# Mutating a nanobody against a Pseudooceanicola DUF6455 protein

The target, a DUF6455 domain-containing protein from Pseudooceanicola: MRTLGDTNTHVFLLKRMARATGADLSPMEEAAWSAAVTRCRSCACPGLCEAKLETAERTGDGMSEAPGFCENRDLLRSLRP

The starting binder, a 121-residue nanobody: QVQLVESGGGSVQAGGSLRLSCAASGYTDGIVLVAWFRQAPGKGDERVAVIGTRKGRTNYADSVKGRFTISQDNAKNTVYLQMNSLKPEDTALYYCASFTVESPYTLKYNWGQGTQVTVSS

A model of the two together, with the target as the first chain:
Amino acid sequence: MRTLGDTNTHVFLLKRMARATGADLSPMEEAAWSAAVTRCRSCACPGLCEAKLETAERTGDGMSEAPGFCENRDLLRSLRP
Amino acid sequence: QVQLVESGGGSVQAGGSLRLSCAASGYTDGIVLVAWFRQAPGKGDERVAVIGTRKGRTNYADSVKGRFTISQDNAKNTVYLQMNSLKPEDTALYYCASFTVESPYTLKYNWGQGTQVTVSS
Repeated sequence: MRTLGDTNTHVFLLKRMARATGADLSPMEEAAWSAAVTRCRSCACPGLCEAKLETAERTGDGMSEAPGFCENRDLLRSLRP
Repeated sequence: QVQLVESGGGSVQAGGSLRLSCAASGYTDGIVLVAWFRQAPGKGDERVAVIGTRKGRTNYADSVKGRFTISQDNAKNTVYLQMNSLKPEDTALYYCASFTVESPYTLKYNWGQGTQVTVSS
């Protein structure tokens, strides 16, 4: 039933979300990164994710935290200085 | 599954030091990231420090940079937060959280109950 999203697409979405929320990815290790990307690929609403990112990037306002639907919300919060 | 138990909290005068411990048990081989958070009364959570447990890369909140040090002892499955030059605004419940890779596709988040730190002037 579940089809995972494209890896490259979700690598970029996750990096954009990290930038938009102010998360610092420097402590991330490869295994954690790979698992986080796979969690992002399982997202049911990548179109909504992209729309929220486009708004945040266009306005320059960023986000105080990732949207509630984001599978990596807790991870990104732990990486925010 | 991973269980986290914090210890080392207590009361101290401003300028003092404390060392917090975050002891992990259960499936500890998969732990890849440990972070310390704090929650002061009436405020939201603040991420204080984070460590990538394999390579030891760290990051700190600006409010604690230069005063706090996160470190690890993998033989004891324990992450520490050394807190020096403590200030009254450091008063909070301190808790740790971990991220565990259980398979190439599974990243799990766990947190402890916390340990209270009170800094008096």

The site spans a target loop around D24 to E29, a helix carrying A31 to R39, and a helical stretch from D74 to L79. The nanobody's CDR2 meets the loop, its CDR3 reaches both helices, and its framework lies against target R77 and S78. Residues are numbered sequentially along each chain, without an antibody scheme.

All structures and binding effects here are model predictions, and experiments might show otherwise. Each variant is compared with its parent, the best design so far.

## G52→N, R54→Y and L107→F

Do G52→N, R54→Y and L107→F sacrifice binding strength? Yes, predicted strength falls sharply, and they are dropped. In the parent, CDR2's G52 grazes target P27 and E29, while R54 rests against E29; CDR3's L107 lies on target A35, A36 and R39. The variant has no reliable pose, so no single mutation can be blamed.

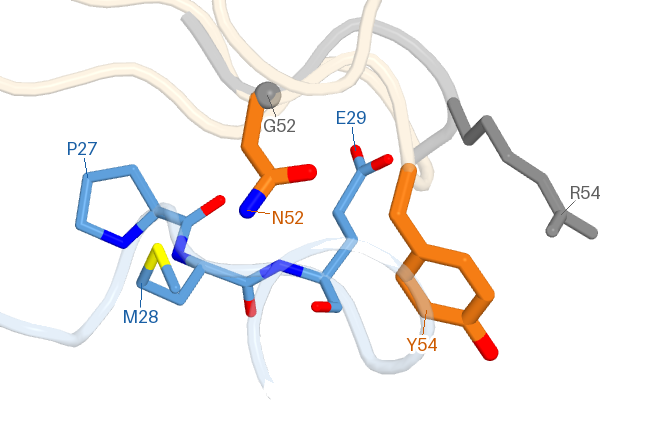
G52→N and R54→Y are overlaid on the parent's pose near target P27, M28 and E29, with old side chains gray, new ones orange and target residues blue. Dashes in these pictures mark polar contacts in a single prediction; a bond that most other predictions lack is treated as absent in the text.

## V50→M

Which direction does affinity move with V50→M? Downward, in the prediction, so valine stays. This CDR2 residue sits against target P27. The longer methionine may fit poorly there, though the variant cannot be placed with confidence.

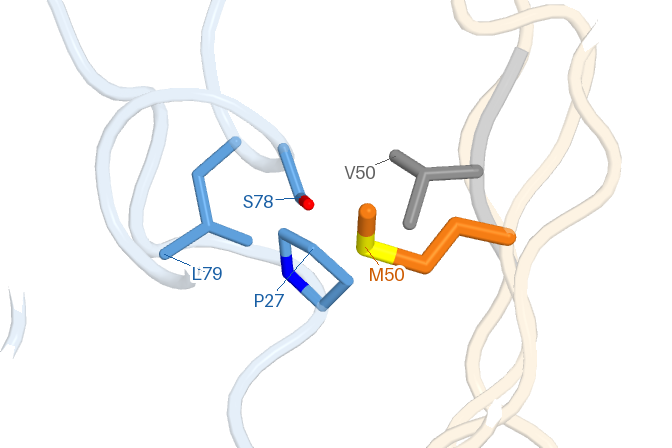
V50→M is shown with target P27, S78 and L79.

## A35→N

If the nanobody's A35→N variant were made, would it lose grip? Yes, its grip is expected to loosen, and alanine is kept. This CDR1 residue only brushes target S78. No dependable pose emerges, but a larger, polar side chain may be hard to accommodate.

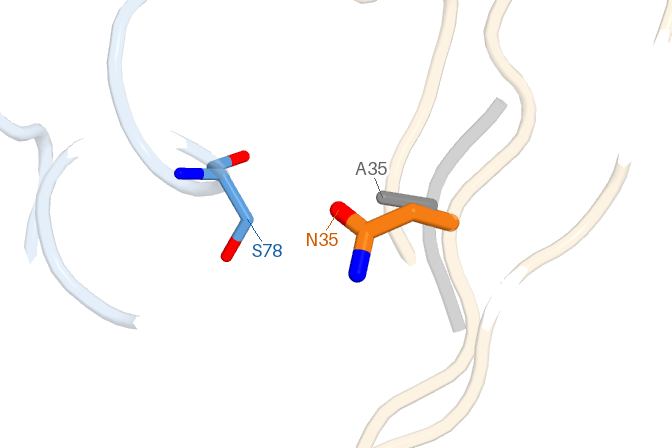
The binder's A35→N is shown beside target S78.

## R54→Y, R57→N and L107→F

Do R54→Y, R57→N and L107→F cost binding strength? No, predicted strength is roughly preserved, and the parent stays. Binder Y54 keeps a backbone hydrogen bond to target E29 but stops packing against it, while N57 and G56 gain backbone bonds to that glutamate. Binder F107 trades target A36 for T38, Y109 gains a hydrogen bond to target S78, and F99 loses its packing with target D74 and S78. The gains and losses may cancel.

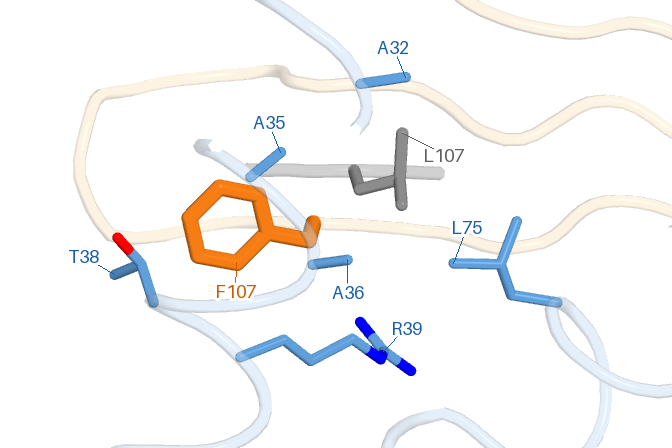
L107→F is shown among target A32, A35, A36, T38, R39 and L75.

## L33→V, F99→I and L107→R

Which way does affinity move with L33→V, F99→I and L107→R? Steeply downward, by prediction, and none is kept. In the parent, CDR1's L33 touches target P27 and L79, and CDR3's F99 covers target D74, L75 and S78. Shrinking both may leave gaps, and the new arginine may repel target R39, but without a trustworthy pose these are guesses.

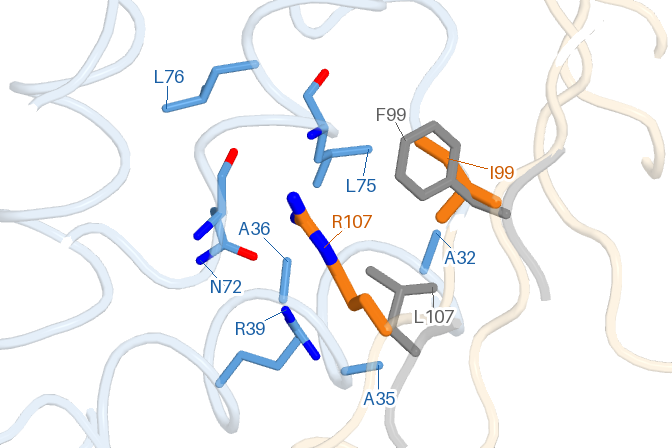
L107→R and F99→I are overlaid on the parent's pose near target residues including A35, A36, R39 and L75.

## R54→Y

Would a variant with only R54→Y lose grip? Yes, its modelled grip loosens, so arginine stays. Binder R54 lies against target E29, where its positive charge plausibly helps, though the variant's placement is uncertain. The earlier neutral result with R57→N and L107→F suggests that one or both offset this cost.

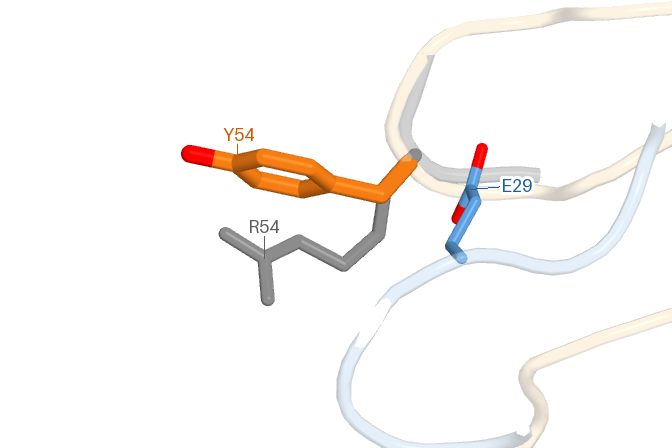
R54→Y is shown beside target E29.

## K55→V

Does K55→V sacrifice binding strength? No, predicted strength improves greatly, and this variant becomes the parent. The CDR2 valine keeps lysine's backbone hydrogen bond to target E29 and adds packing against it. Binder G56 gains a backbone bond to E29 too, while binder R57 settles on target P27 and bonds to the backbone of target M28. A short, branched side chain may shape the loop around the glutamate, outweighing the lost positive charge.

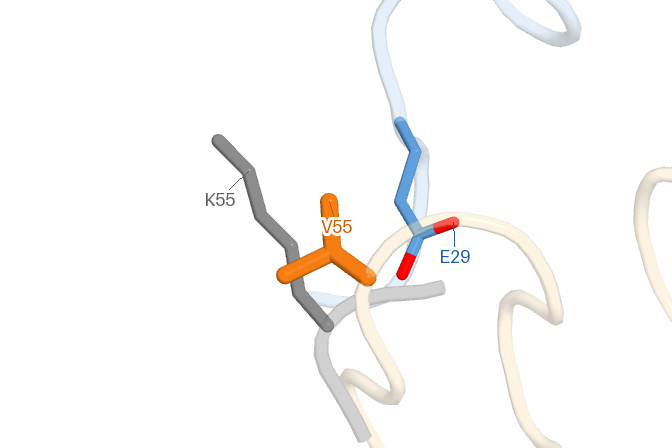
K55→V is shown beside target E29.

## V101→L

Which direction does affinity move with V101→L? Hardly anywhere in the prediction, so valine stays. This CDR3 side chain shifts from target A35 to A31. Binder L33 and R47 gain contacts, but V50 leaves target P27, and R54 and V55 lose their backbone bonds to target E29. The exchange appears about even.

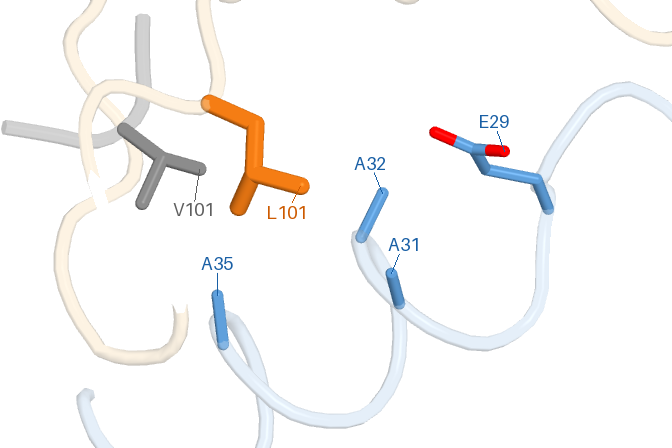
V101→L is shown with target E29, A31, A32 and A35.

## V50→Y

If the V50→Y variant were made, would it lose grip? Yes, its grip is predicted to loosen severely, and it is discarded. As with methionine, no convincing pose is found. Both replacements are larger than valine, suggesting that space beside target P27 is limited.

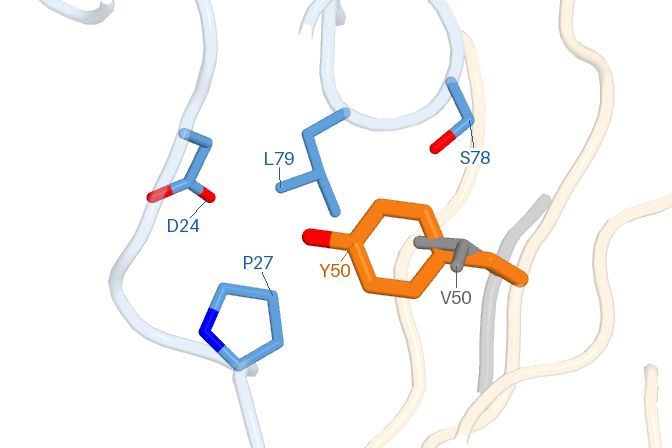
V50→Y is shown with target D24, P27, S78 and L79.

## V32→M

Does V32→M give up binding strength? Yes, a great deal in the model, so valine remains. In CDR1, V32 rests on target A32, and methionine also reaches target E29. Although new contacts form elsewhere, binder R54 and V55 lose their backbone bonds to E29, and V50 leaves target P27. Methionine may crowd CDR2, but V101→L loses the same contacts at little predicted cost, so they do not fully explain the drop.

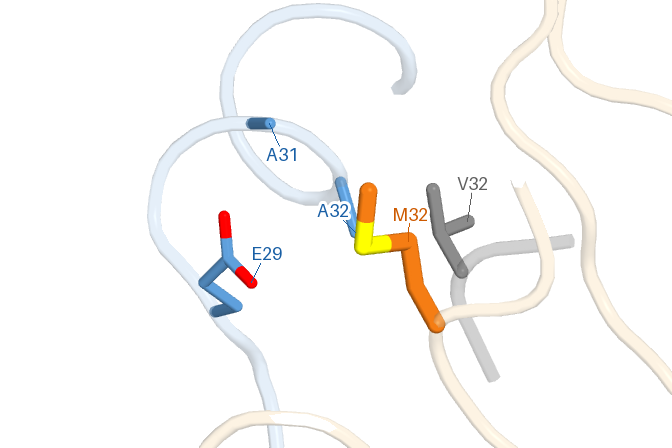
V32→M is shown with target E29, A31 and A32.

## T106→N

Where does affinity move with T106→N? Predicted affinity stays about level, and the parent is unchanged. Both side chains at this CDR3 position merely skim target R39, so the polar swap probably matters little.

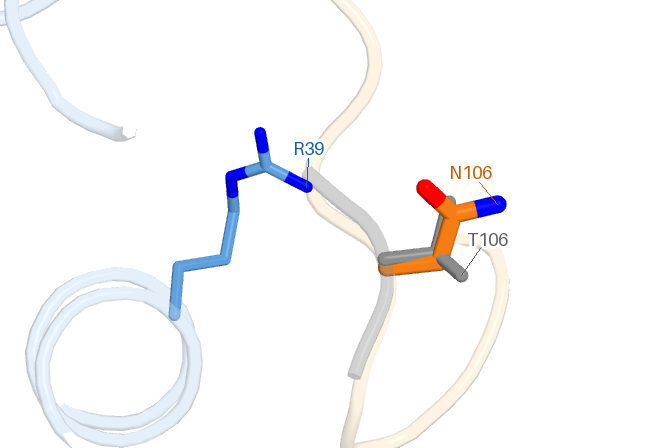
T106→N is shown beside target R39.

## V55→L, F99→V and V101→N

Would a variant with V55→L, F99→V and V101→N lose grip? Yes, its computed grip is far looser, and it is set aside. The parent's V55 packs against target E29, F99 against target D74, L75 and S78, and V101 against target A35. Disturbed packing is a plausible cause, but the pose is unresolved and the three effects cannot be separated.

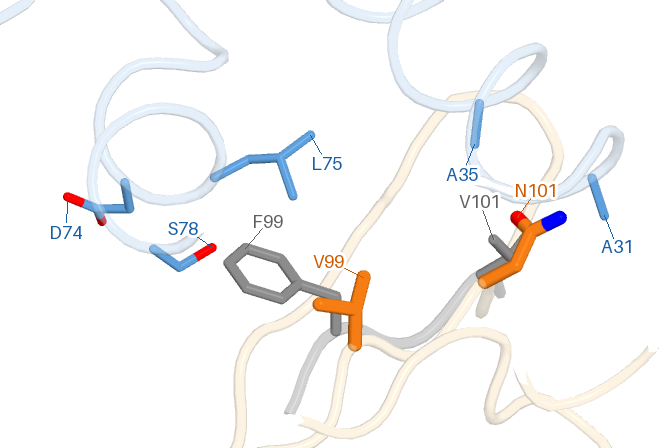
F99→V and V101→N are shown with target A31, A35, D74, L75 and S78.

## N59→P, F99→M and P104→I

Which direction does affinity take with N59→P, F99→M and P104→I? Far downward, the model predicts, so the parent stands. CDR2's N59 hydrogen-bonds to target D24, which proline's side chain cannot do. Methionine removes the ring at binder position 99, and replacing P104, which scarcely meets target A35 and T38, may relax CDR3. Any of these could contribute, and there is no credible pose to consult.

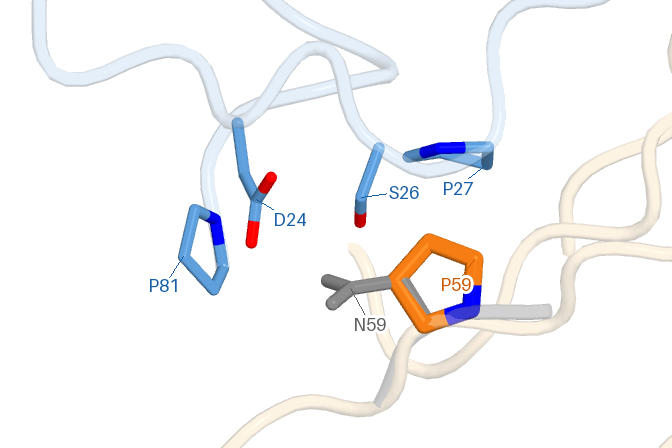
N59→P is overlaid on the parent's pose near target D24, S26, P27 and P81.

## F99→H, V101→A and Y109→L

Do F99→H, V101→A and Y109→L sacrifice binding strength? No, predicted strength improves, and all three enter the parent. Binder H99 keeps the packing on target D74, L75 and S78 and adds a hydrogen bond to S78. Also in CDR3, A101 has no steady target contact, while L109 lies on target D74 as tyrosine does. The new bond is a candidate explanation, but this variant alone cannot assign credit.

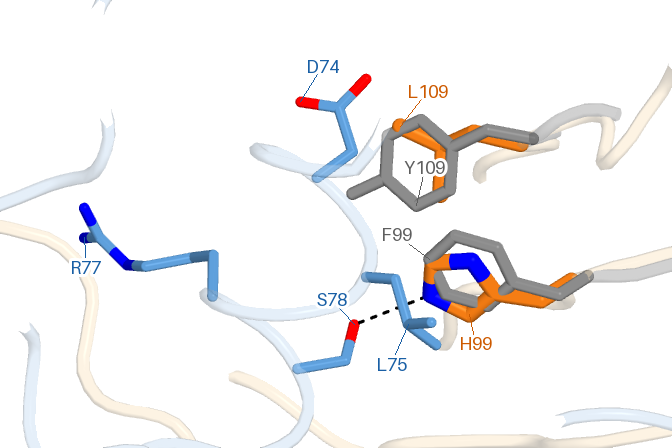
F99→H and Y109→L are shown with target D74, L75, R77 and S78.

## H99→F

If H99→F were made, would the nanobody lose grip? Yes, its predicted grip loosens greatly, so histidine stays. Phenylalanine touches the same target residues but cannot hydrogen-bond to S78. This reversal isolates position 99 and suggests that histidine's polar ring matters, at least alongside binder A101 and L109.

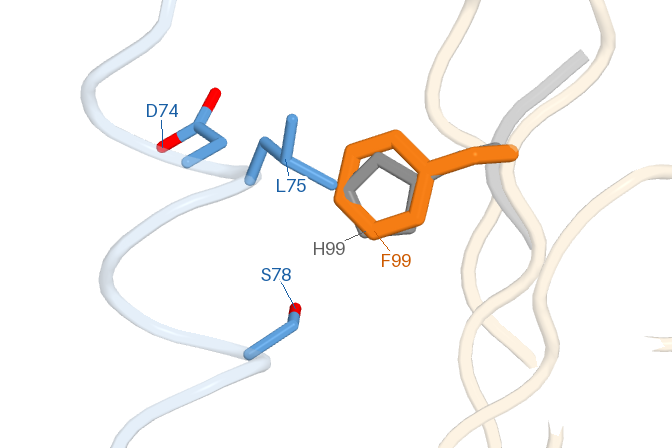
H99→F is shown with target D74, L75 and S78.

## L109→R

Does L109→R cost binding strength? No, modelled strength rises, and the variant becomes the parent. Arginine retains the packing against target D74 and adds a salt bridge to it. A long, positive side chain probably suits this acidic neighbor better than a purely hydrophobic one.

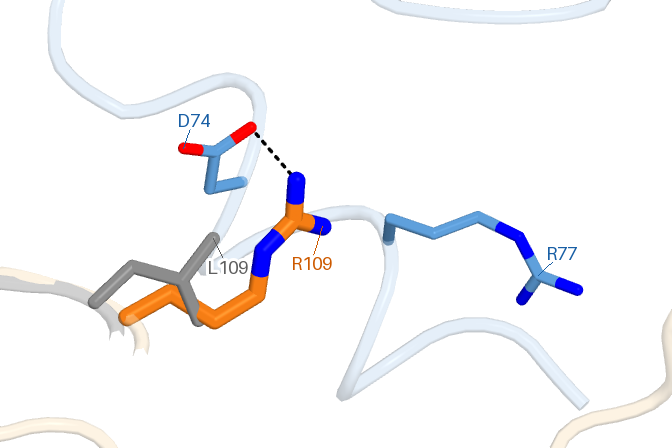
L109→R is shown with target D74 and R77.

## H99→L

Which way does affinity move with H99→L? Sharply downward in the prediction, and histidine is retained. Leucine has neither a flat ring nor a polar group for target S78. Those losses may explain the result, though the variant has no reliable pose.

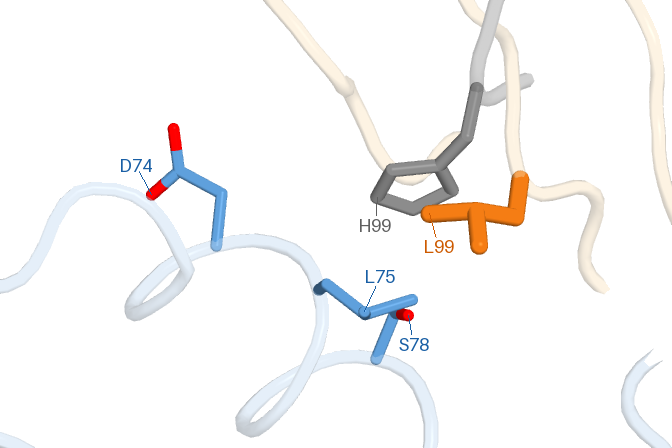
H99→L is shown with target D74, L75 and S78.

## The resulting design and what the target wants

The best design overall: QVQLVESGGGSVQAGGSLRLSCAASGYTDGIVLVAWFRQAPGKGDERVAVIGTRVGRTNYADSVKGRFTISQDNAKNTVYLQMNSLKPEDTALYYCASHTAESPYTLKRNWGQGTQVTVSS

It carries K55→V, F99→H, V101→A and Y109→R, has a confidently modelled interface, and is predicted to bind far better than the start.

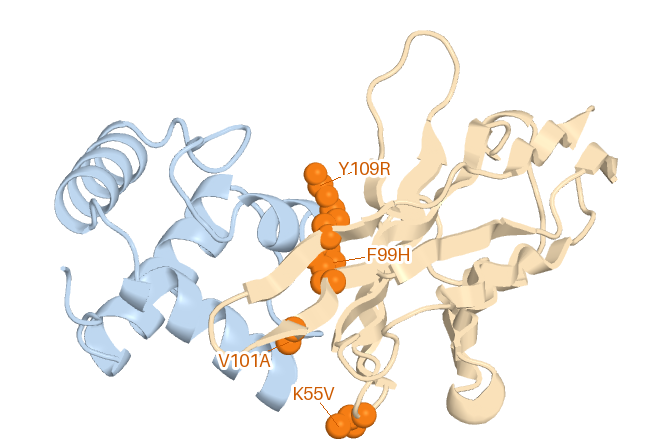
The whole complex is shown with the target pale blue, the binder pale orange and side chains that differ from the start as orange spheres.

At the target's loop, the predictions favor a CDR2 whose backbone, from position 53 to 57, hydrogen-bonds to target E29, with valine at 55 and arginine retained at 54. Compact valines suit binder position 50, against target P27, and position 32, against target A31 and A32.

At the target's D74 to S78 stretch, they favor histidine at binder position 99, which both packs and hydrogen-bonds to target S78, and arginine at 109 to pair with target D74. The design also keeps framework F37, D45 and R47 against target R77 and S78, N59 on target D24, and Y105 and L107 along target A35 to R39, although no variant isolates their contributions.

The predictions argue against larger side chains at binder positions 32 and 50, asparagine at 35, and replacing histidine at 99 with a nonpolar residue.